Design review of a minibinder against ORF26

The target was ORF26 from Nitrosopumilaceae spindle-shaped virus, possibly a single domain of it.

Target sequence: MAGMKKIFLDENIRNAKLVRKLRKLGYKLVFTPQGVSDYDLEDWLVTRDDIVMVTKDIEFDLKFVENKSFLIDHSEPVNGCVILIDAFMSQFKK

Starting binder sequence: NPVDKKKVKDVVKDMSLKELRKFILLLMDVQLKYDEKNAEIVLQIIQVVIEVKDEREARGEKEGEEEGYKKYSEKELAEMALKLAKELIAAQ

Backbone model:
């Protein structure tokens, strides 16, 4: 996966503090409201090689190949999420 | 300020359910072109389009139904999505 990666935050992990902290690290974020099917989101994500999906939903995460998605434990506090996401995303930086 | 829902509905009124679904995904691409504040406006547009799709499905419309709708190419839908976003962002 070449170039700068963007992050899709699944609606179930999105919150204002997480968004703010990730943006401060320089990540570009994309979201959608509820009402877009998982099937359509999966298709949209698969066809874009510069977006990593971050989710707490293990069944959604399992639909994707290695390094396309990143699973966060639902109990992980926001600061921990930021650290884990940044560490994961750092493997793609040049 | 909330987006002008009437403007969004007017733009999509001639789209089939299949075209609405594609339009939503194209608006997600448009979201990627903007900073956080303008991307939030695009997100509101997506919410309105979902509402239109849901309302039509609740009235019994089915995805294969194309009678009375224009047939838009993917390129036309993409251009419409970007134009709508630009107009509503400028109106803020």
């Amino acid at each position: 996966m070449a170039g700068m990666k963007k992050i899709f935050l699944d609606e179930n992990i999105r919150n204002a503090k997480l968004v703010r902290k990730l943006r401060k690290l320089g990540y570009k974020l994309v979201f959608t409201p509820q009402g877009v099917s998982d099937y359509d989101l999966e298709d949209w994500l698969v066809t874009r090689d510069d977006i990593v999906m971050v989710t707490k939903d293990i069944e959604f995460d399992l639909k994707f190949v290695e390094n396309k998605s990143f699973l966060i434990d639902h109990s992980e506090p926001v600061n921990g999420c930021v650290i884990l996401i940044d560490a994961f995303m750092s493997q793609f930086k040049k | 300020n909330p987006v002008d829902k009437k403007k969004v509905k007017d733009v999509v009124k001639d789209m089939s359910l299949k075209e609405l679904r594609k339009f939503i995904l194209l608006l997600m691409d448009v979201q990627l072109k903007y900073d956080e504040k303008n991307a939030e406006i695009v997100l509101q547009i997506i919410q309105v389009v979902i509402e239109v799709k849901d309302e039509r499905e609740a009235r019994g419309e089915k995805e294969g139904e194309e009678e009375g709708y224009k047939k838009y190419s993917e390129k036309e839908l993409a251009e419409m999505a970007l134009k709508l976003a630009k107009e509503l962002i400028a109106a803020q």

All structures here were computed, and every effect on binding is a prediction drawn from them, not a measurement.

1. With p.Ile24Lys, the binder was predicted to bind worse than the starting design. Ile24, in its second helix, had only grazed target Val36. The lysine formed a salt bridge with target Asp40, and binder Arg21 gained one with target Asp43. However, binder Leu25 stopped packing against target Trp44, and binder Met28 lost target Leu41. The new charge pairs apparently did not make up for the lost hydrophobic contact.

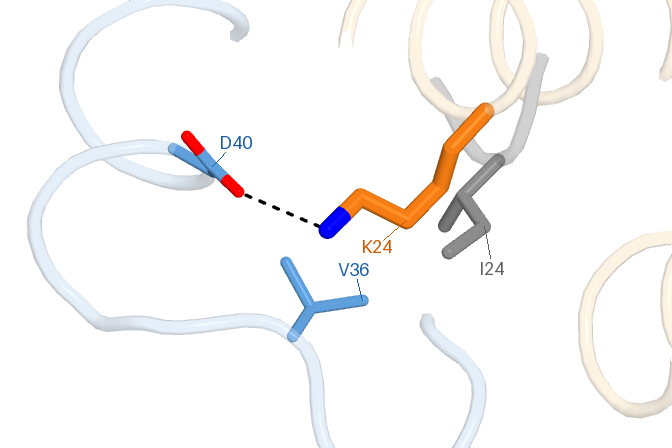
Close-up of p.Ile24Lys, with the old side chain in gray, the new one in orange, and target Val36 and Asp40 in blue. Each close-up shows one of several predicted models, with close polar atoms joined by dashes; the description keeps to bonds found in a majority of the models.

2. The edit p.Leu43Asp was predicted to bind worse than the starting design. In the third helix, a leucine resting against target Thr32 became an aspartate paired with target Arg14. Elsewhere, binder Gln31 and Leu32 lost their hydrogen bonds to target Phe31 and Lys28, respectively, and binder Glu36 lost its salt bridge to target Arg23. A charge at this packing position seems to have unsettled the wider interface.

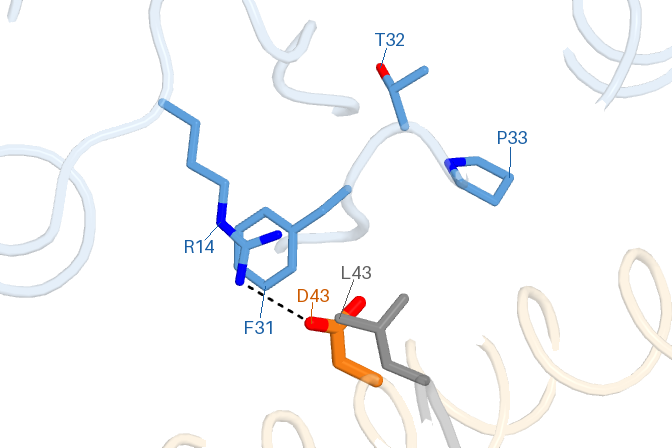
Close-up of p.Leu43Asp with target Arg14, Phe31, Thr32 and Pro33.

3. For p.Tyr34Met, the prediction was better binding, and this design became the running best. In the loop between the binder's second and third helices, the tyrosine had made only marginal contact with target Lys28. The methionine hydrogen-bonded to that residue through its own backbone. Its slimmer, more flexible side chain may have let the loop settle into a more favorable position.

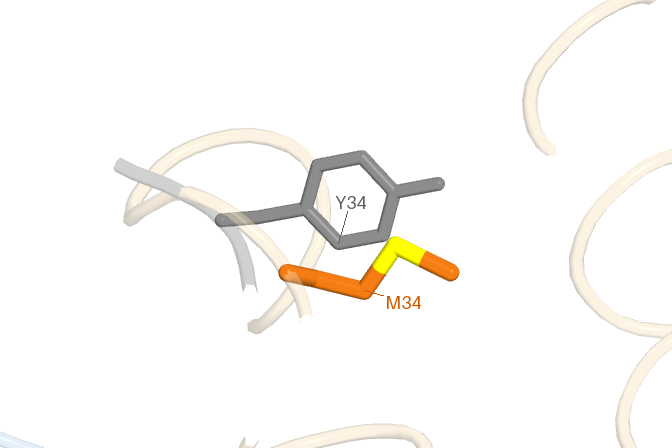
Close-up of p.Tyr34Met, with no target residue near enough to be drawn.

4. Adding p.Glu40Lys left predicted binding about the same, and the edit was not kept. Glu40, in the binder's third helix, had formed a salt bridge with target Arg14, whereas the lysine found no lasting partner. Binder Leu32 gained contact with target Ile51. Since even a reversed charge was tolerated, the bridge probably contributed little.

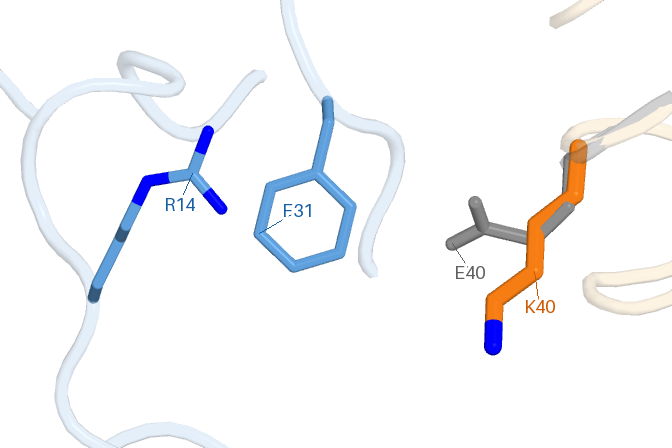
Close-up of p.Glu40Lys with target Arg14 and Phe31.

5. The p.Asp29Trp variant was predicted to bind far worse than the running best. Asp29, in the binder's second helix, had accepted a hydrogen bond from target Trp44 and formed a salt bridge with target Arg48. With tryptophan there, the binder could not be placed reliably on the target, so no new contacts could be read. Losing the carboxylate was a plausible cause, perhaps compounded by the bulk of the ring.

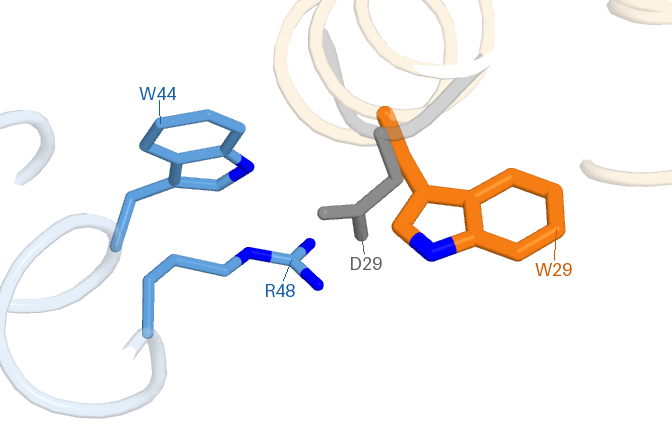
Close-up of p.Asp29Trp with target Trp44 and Arg48.

6. With p.Lys75Glu, predicted binding was essentially unchanged, and the running best stayed as it was. This position in the binder's fourth helix made no persistent contact with the target as either lysine or glutamate, which probably explains why its charge mattered so little.

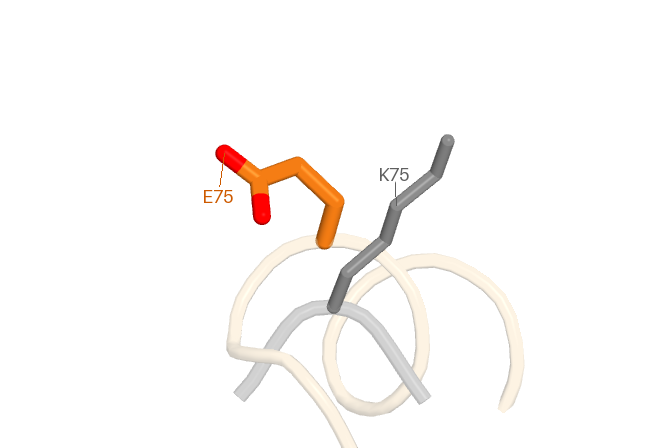
Close-up of p.Lys75Glu, with no target residue near enough to be drawn.

7. The design carrying p.Ile50Leu was predicted to bind worse. Ile50, in the binder's third helix, had lain against Gly35 in a target loop. Leucine kept that contact and also reached target Val36, so the contacts alone did not explain the decline. Glycine leaves the backbone exposed, and isoleucine's branching may have fitted that surface more closely.

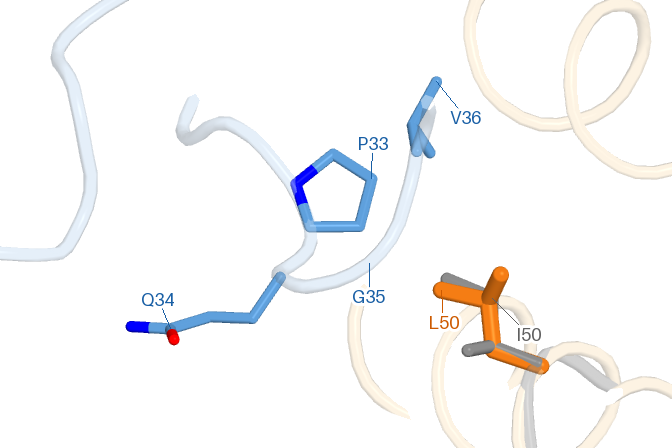
Close-up of p.Ile50Leu with target Pro33, Gln34, Gly35 and Val36.

8. At the same position, p.Ile50Ser was predicted to bind worse than the running best. Serine traded the packing against target Gly35 for a hydrogen bond to the backbone of target Gln34. Binder Leu43 shifted from target Pro33 to Phe31, binder Leu32 reached target Ile51, and binder Glu40 paired with target Arg23. Together with the leucine result, this suggested that isoleucine's particular shape mattered more than an added contact or hydrogen bond.

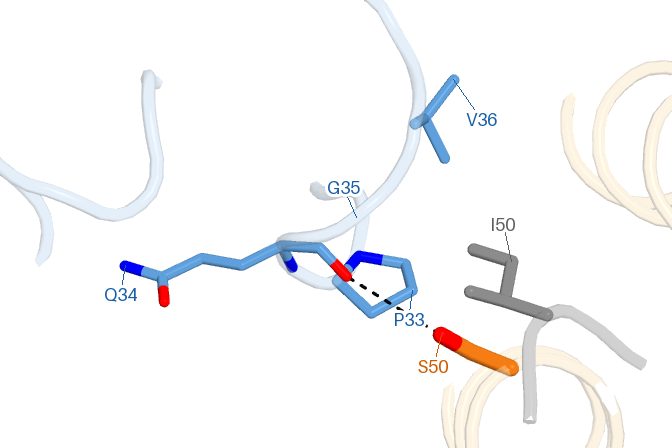
Close-up of p.Ile50Ser with target Pro33, Gln34, Gly35 and Val36.

9. Worse binding was predicted for p.Met34Ile, so the methionine stayed. Isoleucine preserved this loop position's backbone hydrogen bond to target Lys28, but binder Leu32 lost its own bond to that residue. New contacts from binder Leu32 to target Lys6 and from binder Ala39 to target Phe31 did not compensate. Since methionine outperformed both tyrosine and isoleucine, the loop may favor a flexible, unbranched side chain.

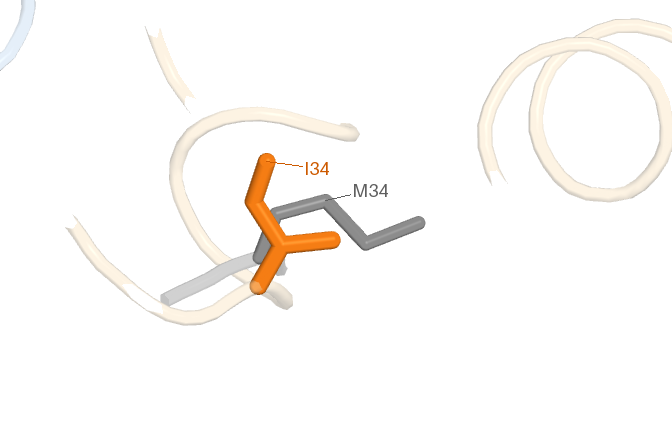
Close-up of p.Met34Ile, with no target residue near enough to be drawn.

10. With p.Ile46Phe, the binder was predicted to bind worse. Ile46, in the third helix, had sat against target Pro33, and the phenylalanine spread over target Thr32 and Val36 as well. Binder Leu43 gained target Phe31, but binder Met28 lost its contact with target Pro33. The larger ring may have crowded a loop that both binder helices needed to reach.

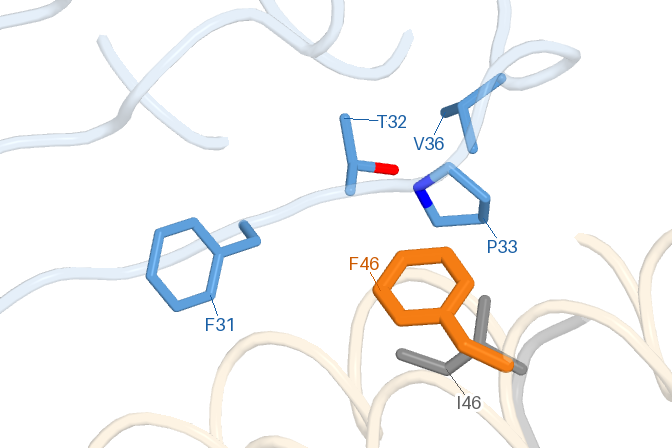
Close-up of p.Ile46Phe with target Phe31, Thr32, Pro33 and Val36.

11. The edit p.Ile24Val was predicted to bind worse than the running best. Both side chains only brushed target Val36, so the contacts offered no clear explanation. As lysine had also done worse here, isoleucine's hydrophobic bulk may have supported neighboring residues in the binder's second helix.

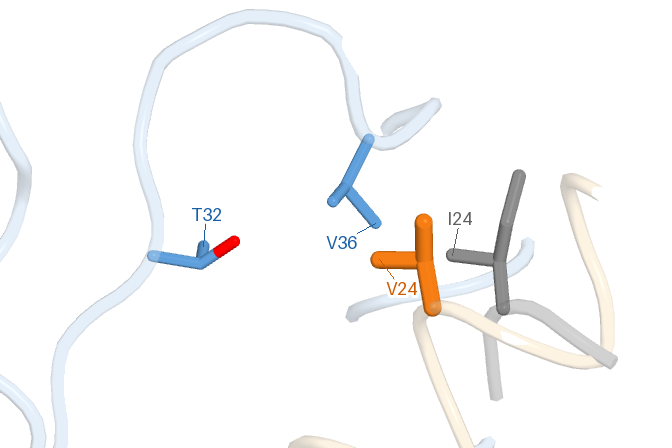
Close-up of p.Ile24Val with target Thr32 and Val36.

12. For p.Asp29Val, the prediction was far worse binding. Valine lay against target Trp44 but could replace neither the aspartate's hydrogen bond to it nor the salt bridge to target Arg48. Binder Leu25 also lost contact with target Asp40, while binder Leu32 gained target Ile51. A small and a large hydrophobic replacement had now both fared badly, pointing to the lost carboxylate more than to size.

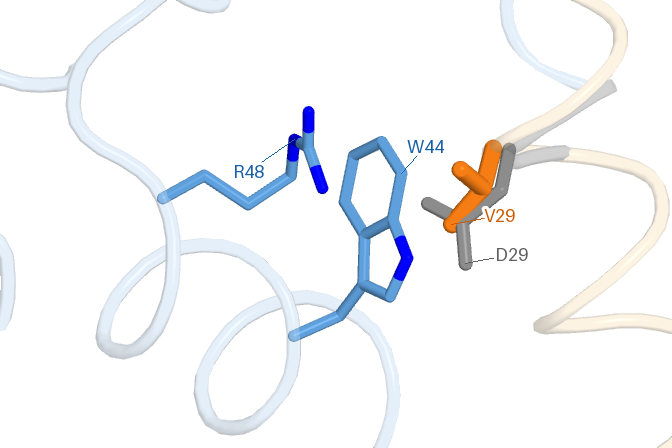
Close-up of p.Asp29Val with target Trp44 and Arg48.

13. The p.Met28Val variant was predicted to bind far worse. From the binder's second helix, Met28 had reached into a hydrophobic patch formed by target Phe8, Pro33, Leu41 and Trp44. Valine kept only Trp44, and binder Arg21 lost its packing against target Asp40. The short, branched side chain probably left the patch underfilled.

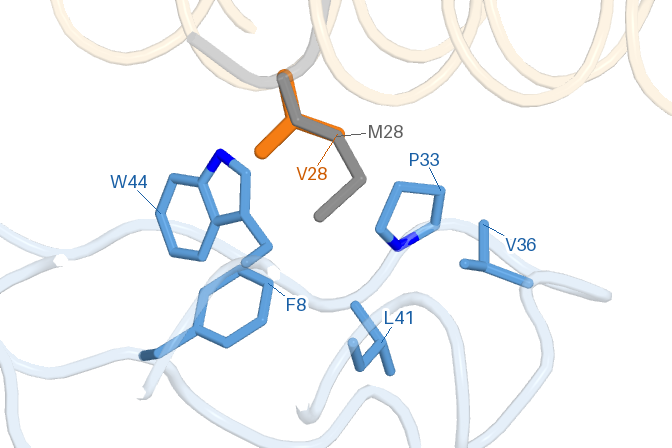
Close-up of p.Met28Val with target Phe8, Pro33, Val36, Leu41 and Trp44.

14. With p.Glu40Phe, the design was predicted to bind about as well as the running best, and the edit was dropped. The salt bridge to target Arg14 gave way to a glancing contact between that arginine and the ring. Like the earlier lysine result, this suggested that binder position 40 was permissive.

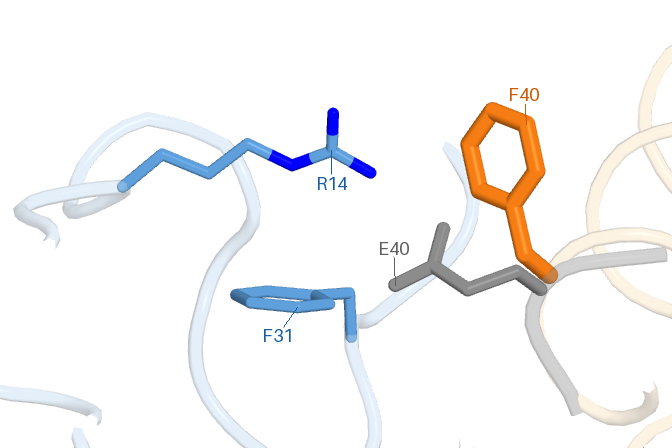
Close-up of p.Glu40Phe with target Arg14 and Phe31.

15. The edit p.Lys53Arg was predicted to bind better and joined Met34 in the running best. The lysine, in the binder's third helix, had held no stable contact with the target, whereas arginine hydrogen-bonded to the backbone of target Gly35. The charge was unchanged, so the gain probably came from the reach and hydrogen-bonding geometry of the guanidinium group.

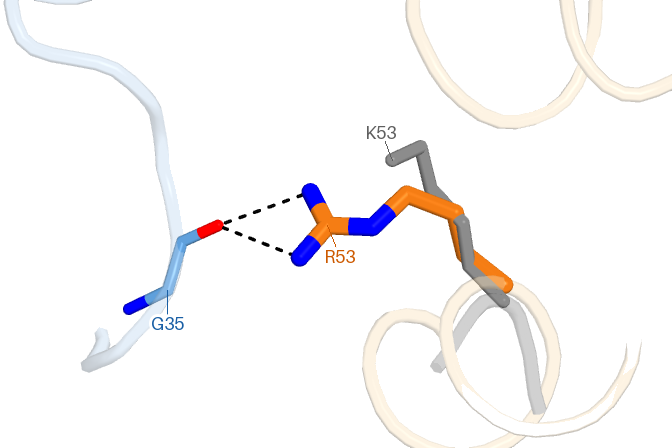
Close-up of p.Lys53Arg with target Gly35.

16. Far worse binding was predicted for p.Met28Phe. In the running best, binder Met28 touched target Phe8, Pro33 and Trp44. Phenylalanine kept Phe8 and Trp44 and added Val36 and Leu41, but lost Pro33. Binder Leu32 gained target Lys6, while binder Gln47 lost a hydrogen bond to the backbone of target Gln34. Valine had also lost Pro33, suggesting that this site needed methionine's combination of length and flexibility, which neither replacement offered.

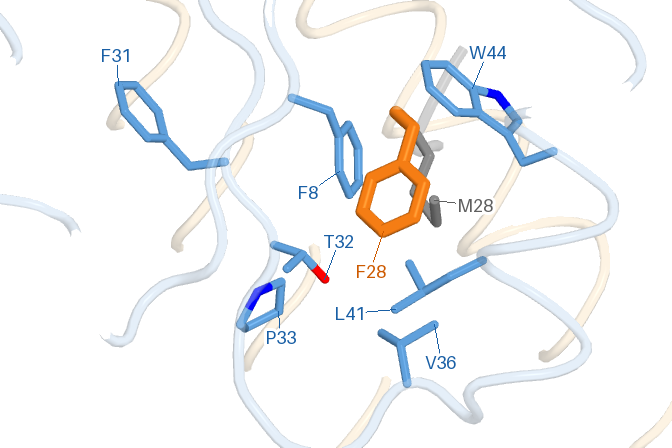
Close-up of p.Met28Phe with target Phe8, Pro33, Val36, Leu41 and Trp44 among the residues drawn.

17. With p.Leu32Phe, the binder was predicted to bind better, and the edit was kept. Leu32, in the second helix, had touched target Val30 and Trp44 and hydrogen-bonded through its backbone to target Lys28. Phenylalanine gave up that bond but kept both packing partners and extended to target Lys6, Ile7, Phe8 and Ile51. Binder Asp29 also gained packing against target Trp44. The ring seems to have filled space over the target's strands that leucine had left open.

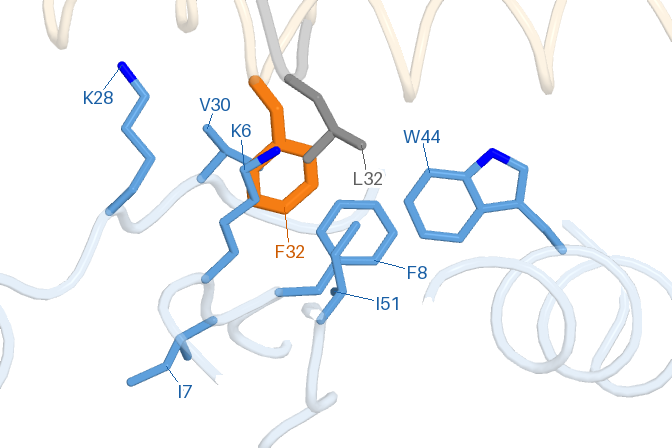
Close-up of p.Leu32Phe with target Lys6, Ile7, Phe8, Lys28, Val30, Trp44 and Ile51.

The best design overall carried p.Leu32Phe + p.Tyr34Met + p.Lys53Arg. It was predicted to bind far better than the starting design, and its interface was modeled with confidence.

Final binder sequence: NPVDKKKVKDVVKDMSLKELRKFILLLMDVQFKMDEKNAEIVLQIIQVVIEVRDEREARGEKEGEEEGYKKYSEKELAEMALKLAKELIAAQ

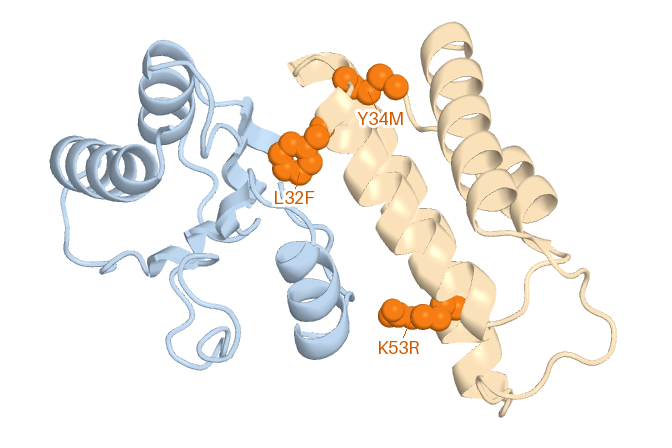
The whole final complex, with the target in pale blue, the binder in pale orange, and the side chains that differ from the start as orange spheres.

Against this target, the predictions favored a hydrophobic center around target Phe8 and Trp44, covered by the binder's second helix. That meant a flexible methionine at binder position 28 and an aromatic ring at 32, with aspartate at 29 to pair with target Arg48. They also favored isoleucine at binder position 24 and methionine in the loop at 34.

Along the target loop from Pro33 to Gly35, the predictions favored leucine at binder position 43, isoleucine at 46 and 50, and arginine at 53 to reach the exposed backbone. Binder Arg21, Leu25, Gln31, Glu36 and Gln47 also contacted the target in the final model, but were never varied. Binder positions 40 and 75 tolerated the replacements tried.

The predictions argued against removing the carboxylate at binder position 29, shortening or stiffening the side chain at 28, adding an aromatic ring at 46, and trading hydrophobic side chains for lysine at 24, aspartate at 43 or serine at 50. New contacts alone were a poor guide to predicted binding, especially when neighboring residues lost theirs.